# An antibody Fv against a cyanobacterial Nif11 domain-containing protein

The surface covered by the binder combined a helical stretch near the target's N-terminus, the loop and acidic helix that follow it, and the C-terminal tail. The target was a Nif11 domain-containing protein from Cyanophyceae, possibly a single domain of it.

Target sequence: MNKQKLLDRAREFGGEARANYRADVITKADRDDLVSAAGLSDWGDFPEDLRRELIAAFAEGYRSESKHYI

Starting Fv: VH: EVQLVQSGAEVKKPGESLKISCKGSGYSFDYYNDGWVRQMPGKGLEWMGVIFTYNGDIRYSPSFQGQVTISADKSISTAYLQWSSLKASDTAMYYCARKLINIDPYVRYTGKQVWGKGTTVTVSS VL: QSVLTQPPSASGTPGQRVTISCSGSSSNIGRFNAYWYQQLPGTAPKLFIYRNNKRASGVPDRFSGSKSGTSASLAISGLRSEDEADYYCAADDDSRERYVFGTGTKVTVL

In silico complex, binder last:
Amino acid sequence: MNKQKLLDRAREFGGEARANYRADVITKADRDDLVSAAGLSDWGDFPEDLRRELIAAFAEGYRSESKHYI
Amino acid sequence: EVQLVQSGAEVKKPGESLKISCKGSGYSFDYYNDGWVRQMPGKGLEWMGVIFTYNGDIRYSPSFQGQVTISADKSISTAYLQWSSLKASDTAMYYCARKLINIDPYVRYTGKQVWGKGTTVTVSS
Amino acid sequence: QSVLTQPPSASGTPGQRVTISCSGSSSNIGRFNAYWYQQLPGTAPKLFIYRNNKRASGVPDRFSGSKSGTSASLAISGLRSEDEADYYCAADDDSRERYVFGTGTKVTVL
């Protein structure tokens, strides 16, 4: 899975978190999914810059999602 | 099967009070958001407000703030929309919509949104 | 002044592609995800598109959503008679702290 697709997936997880009244925090379950999607073994296998971008994408997805008005 | 059952049609006079209900069934989630939507005859959809059962928080559209009261009784999966003094302009269809929530951050959950069939409210002299 | 503006109507023949615009602003579509609802005659609305472009469960893949800048769009490819309905966009609006529906578009199949 290329970098842009990983970022899009992290953004989707952020939206899901807000839609389910969860905190704006990327979890172990989210990280494990991204690791698997990248074909890696561990979160630490991502370059540090990419880890920061994935966390930022999650946060962006969270902020863009509805505040559960319906 | 997840269902929302709304209370029956109402014919009222201006100045009367009214409380309509929206009861959910067919699911085991403890938390949900319940929203209310007005549709006047021949018109579009209007968001009125929402109640969050996780913490009891309530948000109103500015157009409806102070005009209606939204409440819920979580023990019977029921949400309410209430007027203290109806006006003829309240004549409309009122839908409830409910979003089921899974707060467990270890569970992938896209959410499920369900709508009631609506309650017709007619207010006339 | 409507926050989310849609054309009042749109039409096509069976098999055609129909698009519906939803014009918003930086306080809504420009900032928050767009949603789309279908309302068949005499029935309650149903969520069709969430998070700009995700189809809700059971929605045919001929329905697609997109967002660009402060506008969202719903497209129906391969138009069928059962698609004749009213369609509403929706989004949060930060200037009013509320969820807002668009003005609605009646789709007619000719």
């Amino acid at each position: 899975m290329n970098k842009q697709k990983l970022l899009d997936r992290a953004r989707e997880f952020g939206g899901e978190a807000r839609a389910n009244y969860r905190a704006d925090v990327i979890t172990k379950a989210d990280r494990d999914d991204l690791v698997s999607a990248a074909g890696l073994s561990d979160w630490g296998d991502f370059p540090e810059d990419l880890r920061r971008e994935l966390i930022a994408a999650f946060a962006e997805g969270y902020r863009s999602e509805s505040k559960h008005y319906i | 099967e997840v269902q929302l059952v709304q209370s029956g049609a109402e014919v009222k006079k201006p100045g009367e009070s009214l409380k309509i209900s929206c009861k959910g069934s067919g699911y085991s989630f403890d938390y949900y958001n319940d929203g209310w939507v007005r549709q006047m005859p021949g018109k579009g959809l209007e968001w009125m407000g929402v109640i969050f059962t996780y913490n009891g928080d309530i948000r109103y559209s500015p157009s409806f703030q102070g005009q209606v009261t939204i409440s819920a009784d979580k023990s019977i999966s029921t949400a309410y929309l209430q007027w203290s003094s109806l006006k003829a302009s309240d004549t409309a269809m009122y839908y409830c919509a409910r979003k089921l929530i899974n707060i467990d951050p270890y569970v992938r959950y896209t959410g499920k949104q369900v709508w009631g069939k609506g309650t017709t409210v007619t207010v006339s002299s | 002044q409507s926050v989310l503006t849609q054309p009042p109507s749109a039409s096509g023949t069976p098999g055609q592609r129909v698009t519906i615009s939803c014009s918003g602003s930086s306080s809504n579509i420009g900032r928050f995800n767009a949603y789309w609802y279908q309302q068949l005659p005499g029935t309650a609305p149903k969520l069709f598109i969430y998070r700009n472009n995700k189809r809700a469960s059971g929605v045919p893949d001929r329905f697609s959503g997109s967002k660009s800048g402060t506008s969202a769009s719903l497209a129906i490819s391969g138009l069928r008679s059962e698609d004749e309905a009213d369609y509403y966009c929706a989004a949060d609006d930060d200037s009013r702290e509320r969820y807002v529906f668009g003005t609605g578009t009646k789709v007619t199949v000719l």

Every statement about binding here rests on computed structures and their computed assessment, with nothing measured. Numbering is sequential along each chain, without an antibody scheme. Binder residues are marked VH or VL, and unmarked residues belong to the target.

Initially, CDR-H3 ran along Glu16, Asn20 and Arg22, CDR-H2 met Tyr21, and both chains shared the tail from Ser64 to Ile70. Each round mutated the best design so far, called the reference, and was compared with it.

## Round 1

VH Lys99Arg/Pro105Leu/Thr110Ser, all in CDR-H3, weakened predicted binding. VH Arg99 found a hydrogen bond to His68 and VH Leu105 leaned on Arg22, while position 110 stayed marginal. However, VH Tyr109 lost its backbone hydrogen bonds to Glu16 and Asn20. Removing the proline may have loosened the loop.

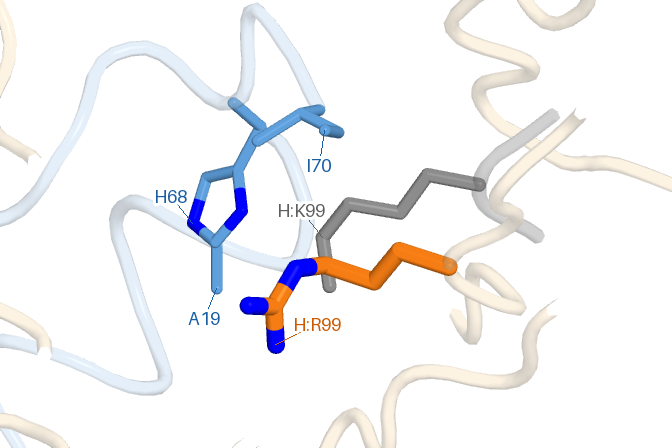
VH Lys99Arg near target Ala19, His68 and Ile70, with the old side chain gray, the new one orange and target residues blue. Throughout, dashed lines are the polar contacts of just the one model drawn; the description keeps to bonds found in a majority of the models.

## Round 2

With VH Tyr54Met/Pro105Trp and VL Lys54Arg, the modelled interaction got weaker. The methionine preserved contact with Tyr21, the arginine kept the Glu12 salt bridge, and the tryptophan reached Arg22. Backbone hydrogen bonds again suffered, this time from VH Asn102 to Asn20 and Arg22 and from VH Tyr109 to Glu16, consistent with the proline supporting CDR-H3's shape.

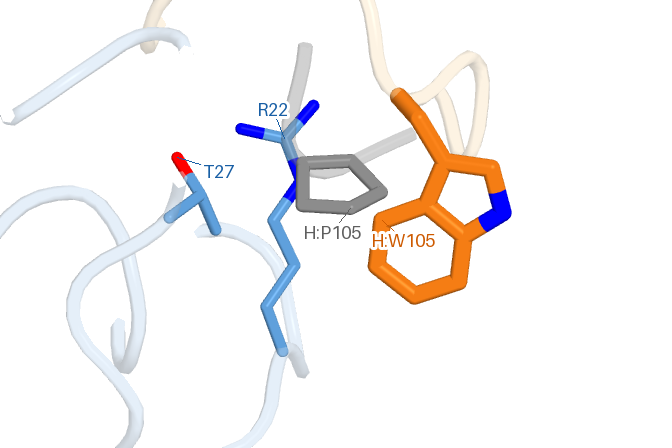
VH Pro105Trp beside target Arg22 and Thr27.

## Round 3

VH Phe52Leu/Leu100Phe left predicted binding about the same. In CDR-H2, the leucine retained Tyr21 but gave up His68, while position 100 only grazed Asn20 with either side chain. Gains and losses elsewhere may have balanced. The starting design remained the reference.

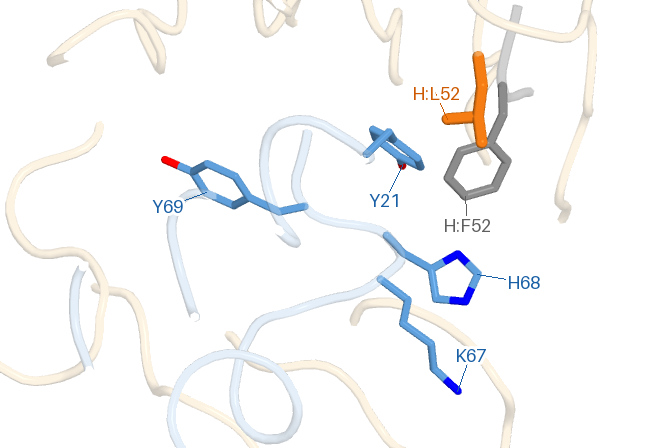
VH Phe52Leu with target Tyr21, Lys67, His68 and Tyr69.

## Round 4

VH Val50Phe/Ile101Asn/Tyr109Asn made little difference to the modelled interaction and was not kept. Position 50 lost Tyr69, and both asparagines lost contact with Asn20, although VH Asn109 retained the backbone bond to Glu16. A new hydrogen bond from VH Lys99 to the Ala19 backbone may have helped compensate.

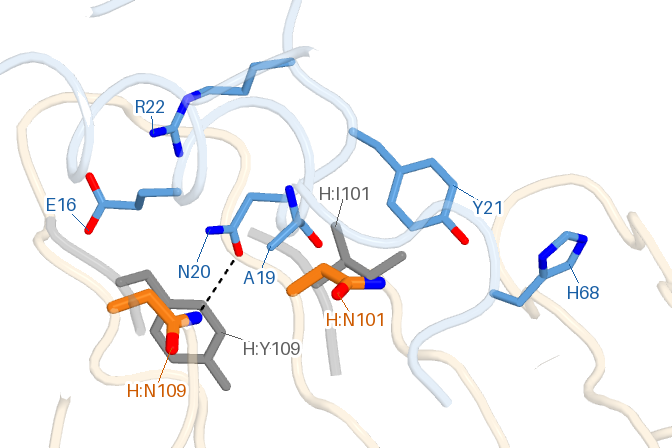
VH Ile101Asn/Tyr109Asn among target Glu16, Ala19, Asn20, Tyr21, Arg22 and His68.

## Round 5

VH Gly35Phe/Arg59Ser with VL Asn33Gln was predicted to impair binding. The phenylalanine reached Ile70, and the serine gave up a faint contact with Lys67. In CDR-L1, the longer glutamine kept the backbone pairing with Ser64 but hydrogen-bonded to that serine in place of Glu65, a possible cost.

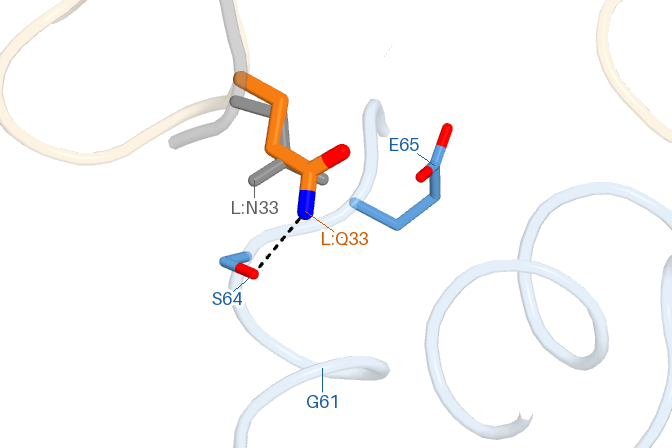
VL Asn33Gln near target Gly61, Ser64 and Glu65.

## Round 6

Predicted binding held steady with VH Ile103Phe/Tyr106Ser, so the reference stayed. The phenylalanine settled against Tyr21 while the small serine largely withdrew from Ala29. Either these CDR-H3 changes cancelled or neither contact mattered much.

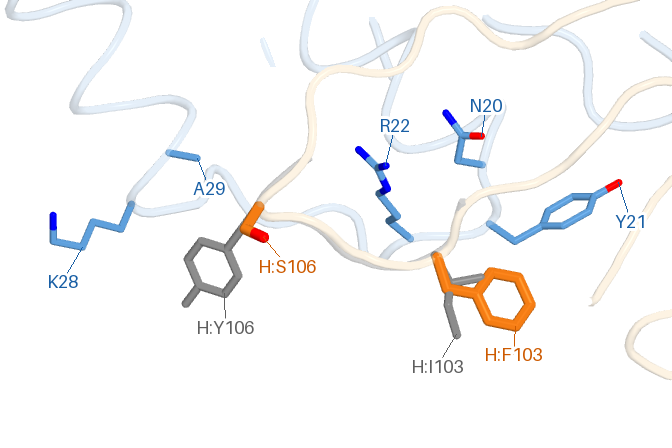
VH Ile103Phe/Tyr106Ser alongside target Asn20, Tyr21, Arg22, Lys28 and Ala29.

## Round 7

VH Phe52Thr with VL Arg98Glu strengthened the modelled interaction and became the reference. The threonine stayed against Tyr21 and released His68, and VH Asn33 also met Tyr21. The CDR-L3 glutamate merely brushed Tyr69. Losing His68 had brought no net gain in round 3, so the polar threonine or the charge reversal near a tail carrying Lys67 may have helped, but the contacts do not settle it.

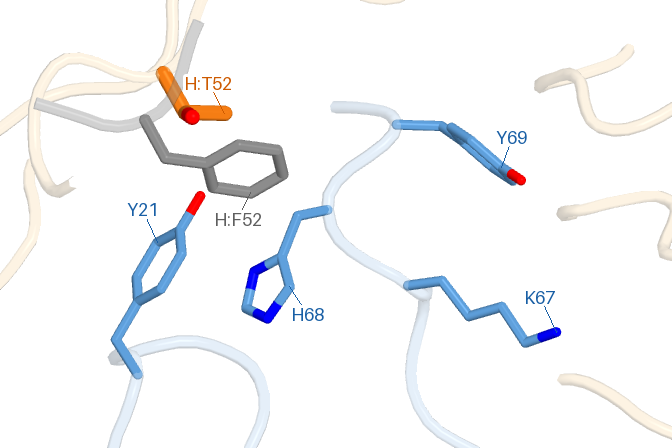
VH Phe52Thr with target Tyr21, Lys67, His68 and Tyr69.

## Round 8

Predicted binding was stronger with VH Lys99Arg/Tyr109Asp and VL Phe32Tyr, which were all carried forward. VH Lys99 had by now engaged Ile70; the arginine hydrogen-bonded to the backbones of Ala19, Tyr69 and Ile70, linking helix and tail. VH Asp109 hydrogen-bonded to Asn20, despite lying near the like-charged Glu16, while VL Tyr32 loosened its contact with Lys67. The same arginine had reached His68 in round 1, so any benefit probably depended on its surroundings.

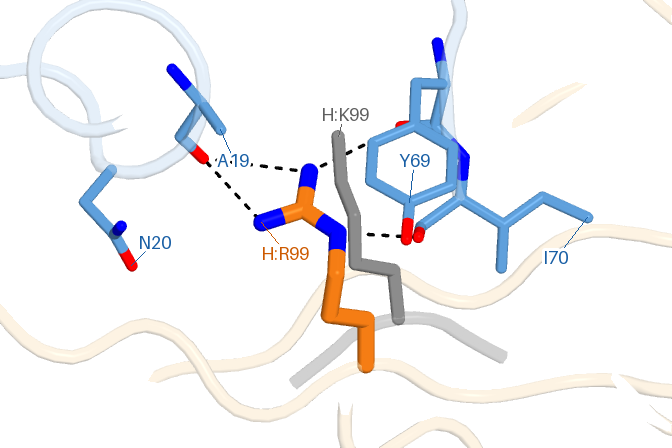
VH Lys99Arg with target Ala19, Asn20, Tyr69 and Ile70.

## Round 9

VH Arg99Val/Ile101Tyr with VL Tyr35Val gave weaker predicted binding. VH Val99 still touched Ile70, but its nonpolar side chain could not replace the arginine's hydrogen bonds, a plausible cause. VH Tyr101 covered Asn20 and Tyr21 as isoleucine had, and VL Val35 lost the tyrosine's contacts with Glu65, Ser66 and Tyr69.

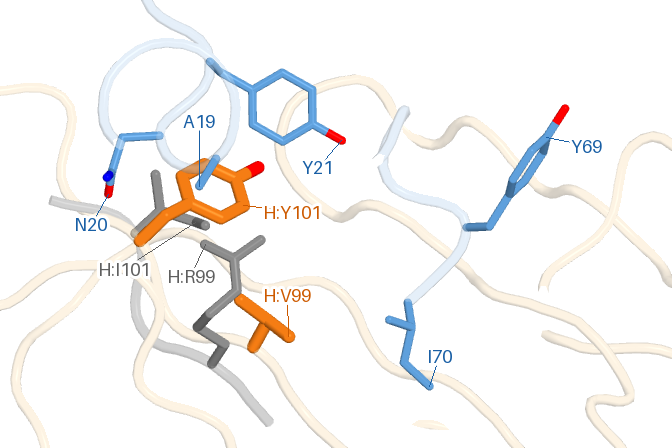
VH Arg99Val/Ile101Tyr near target Ala19, Asn20, Tyr21, Tyr69 and Ile70.

## Round 10

The modelled interaction got much weaker with VH Arg108Phe and VL Glu98Tyr. In CDR-H3, VH Arg108 had rested on Phe13 while forming salt bridges to Glu16 and Asp30. The phenylalanine lay against Glu12, Phe13 and Glu16 but offered this acidic patch no countercharge. VL position 98 remained peripheral, making the lost salt bridges the likelier explanation.

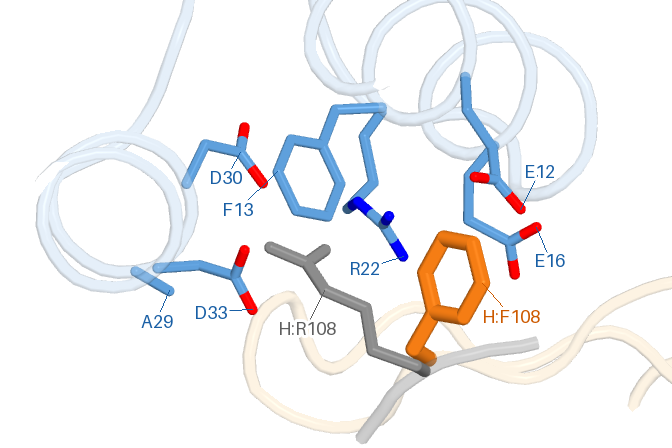
VH Arg108Phe amid target Glu12, Phe13, Glu16, Arg22, Ala29, Asp30 and Asp33.

## Round 11

VH Leu100Tyr with VL Tyr35Asn was predicted to improve binding, giving a new reference. Neither new side chain made much contact, and the asparagine surrendered the Glu65 hydrogen bond. Instead, the tail's contacts shifted: VH Trp47 and VH Val50 regained Tyr69, as VH Trp47 and VH Arg59 released His68. The benefit was probably indirect, and shrinking VL position 35 had not sufficed in round 9.

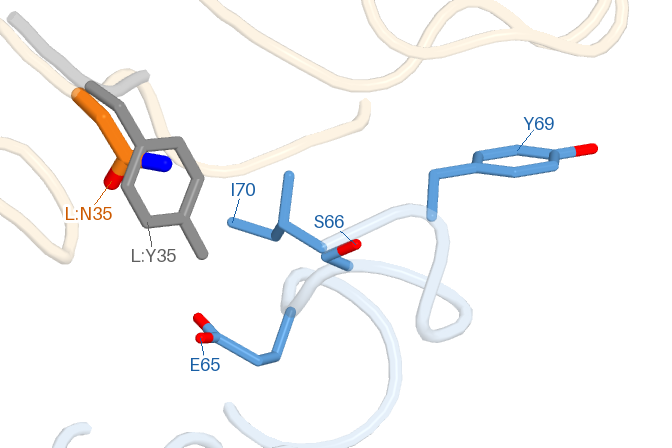
VL Tyr35Asn near target Glu65, Ser66, Tyr69 and Ile70.

## Round 12

VH Arg59Gln/Arg108Lys reduced predicted binding. Although still positive, VH Lys108 made no stable contact, suggesting that the acidic patch needed arginine's reach and broad guanidinium group. In CDR-H2, VH Gln59 traded the Lys67 backbone and Tyr69 for His68, and VH Trp47 and VH Val50 also lost Tyr69.

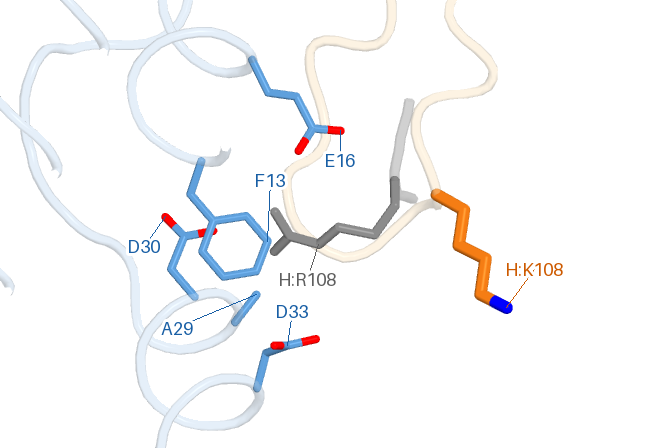
VH Arg108Lys facing target Phe13, Glu16, Ala29, Asp30 and Asp33.

## Round 13

Predicted binding was far weaker with VH Arg108Gly and VL Asn33Arg/Tyr99Asn. Glycine abandoned the acidic patch. VL Arg33, like the earlier glutamine, held Ser64 but lost Glu65, and VL Asn99 exchanged Ile70 for His68 and Tyr69. With several sites disturbed together, the loss could not be assigned to one.

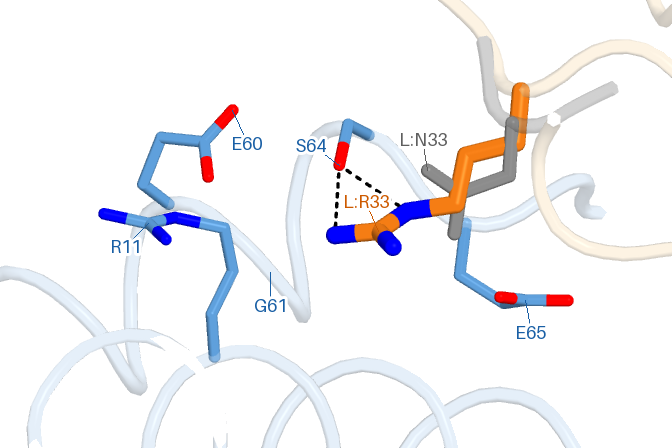
VL Asn33Arg with target Arg11, Glu60, Gly61, Ser64 and Glu65.

## Round 14

VH Tyr106Ile with VL Arg31Asn left the modelled interaction essentially unchanged and was not adopted. Contact with Ala29 faded, as in round 6, and VL position 31 only skimmed Arg63 and Ser64 before and after. Both positions appeared tolerant.

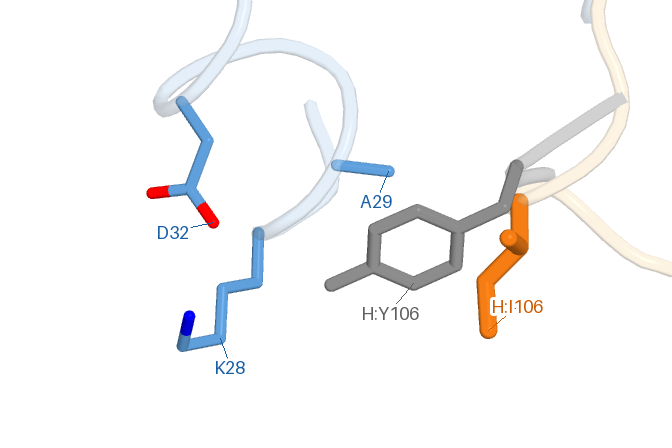
VH Tyr106Ile beside target Lys28, Ala29 and Asp32.

## Round 15

VH Asn33Tyr with VL Tyr32Trp was predicted to impair binding. The tryptophan spread from Lys67 across Ser64, Glu65 and Ser66. In CDR-H1, the tyrosine reached Ala19 but lost the asparagine's hydrogen bonds to Tyr21 and the Ile70 backbone. VH Trp47 and VH Val50 again lost Tyr69, so the added bulk may have displaced the tail.

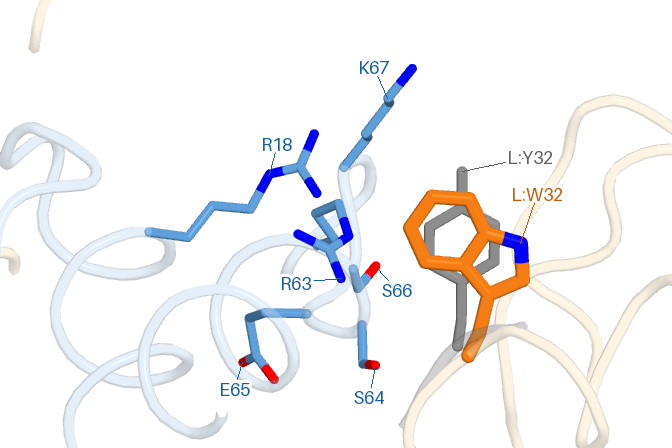
VL Tyr32Trp with target Arg18, Arg63, Ser64, Glu65, Ser66 and Lys67.

## The final design

The best design came from round 11 and carried VH Phe52Thr/Lys99Arg/Leu100Tyr/Tyr109Asp and VL Phe32Tyr/Tyr35Asn/Arg98Glu. Its predicted binding was far stronger than the starting design's, and its interface was modelled with confidence.

Final Fv: VH: EVQLVQSGAEVKKPGESLKISCKGSGYSFDYYNDGWVRQMPGKGLEWMGVITTYNGDIRYSPSFQGQVTISADKSISTAYLQWSSLKASDTAMYYCARRYINIDPYVRDTGKQVWGKGTTVTVSS VL: QSVLTQPPSASGTPGQRVTISCSGSSSNIGRYNANWYQQLPGTAPKLFIYRNNKRASGVPDRFSGSKSGTSASLAISGLRSEDEADYYCAADDDSREEYVFGTGTKVTVL

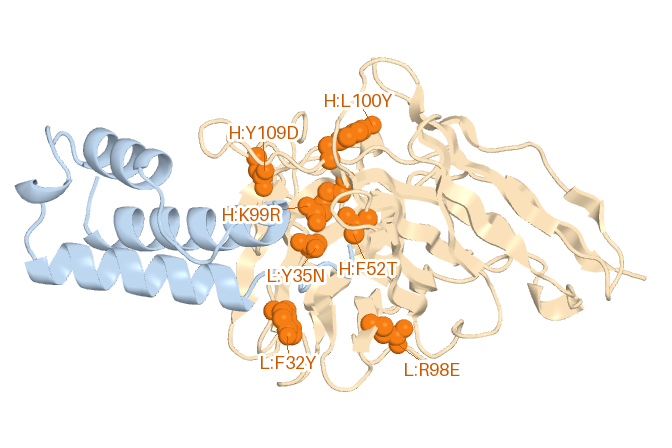
The final complex, with the target pale blue, the binder pale orange and side chains that differ from the start as orange spheres.

## What this target wants

Since mutations always came in groups, preferences at single positions remain inferences. The predictions most consistently favored arginine at VH 108, against Phe13, Glu16 and Asp30. They also favored arginine at VH 99 when it linked Ala19 to Ile70, and proline at VH 105, with the CDR-H3 backbone bonded to Glu16, Asn20 and Arg22.

Small polar side chains suited Tyr21, which the final design hydrogen-bonded through VH Asn33 and VH Thr52. Along the tail, the models favored VL Asn33 for Ser64 and Glu65, and hydrophobic support for Tyr69 and Ile70 from VH Trp47, VH Val50 and VL Tyr99. Complementary charges at VL 51, 54 and 94 faced Glu65, Glu12 and Lys67 respectively, though their necessity was untested.

The predictions argued against replacing VH Arg108, even with lysine, swapping VH Pro105 for a bulky residue, or enlarging position 33 of either chain. Extra packing generally did not pay when hydrogen bonds or salt bridges were lost with it.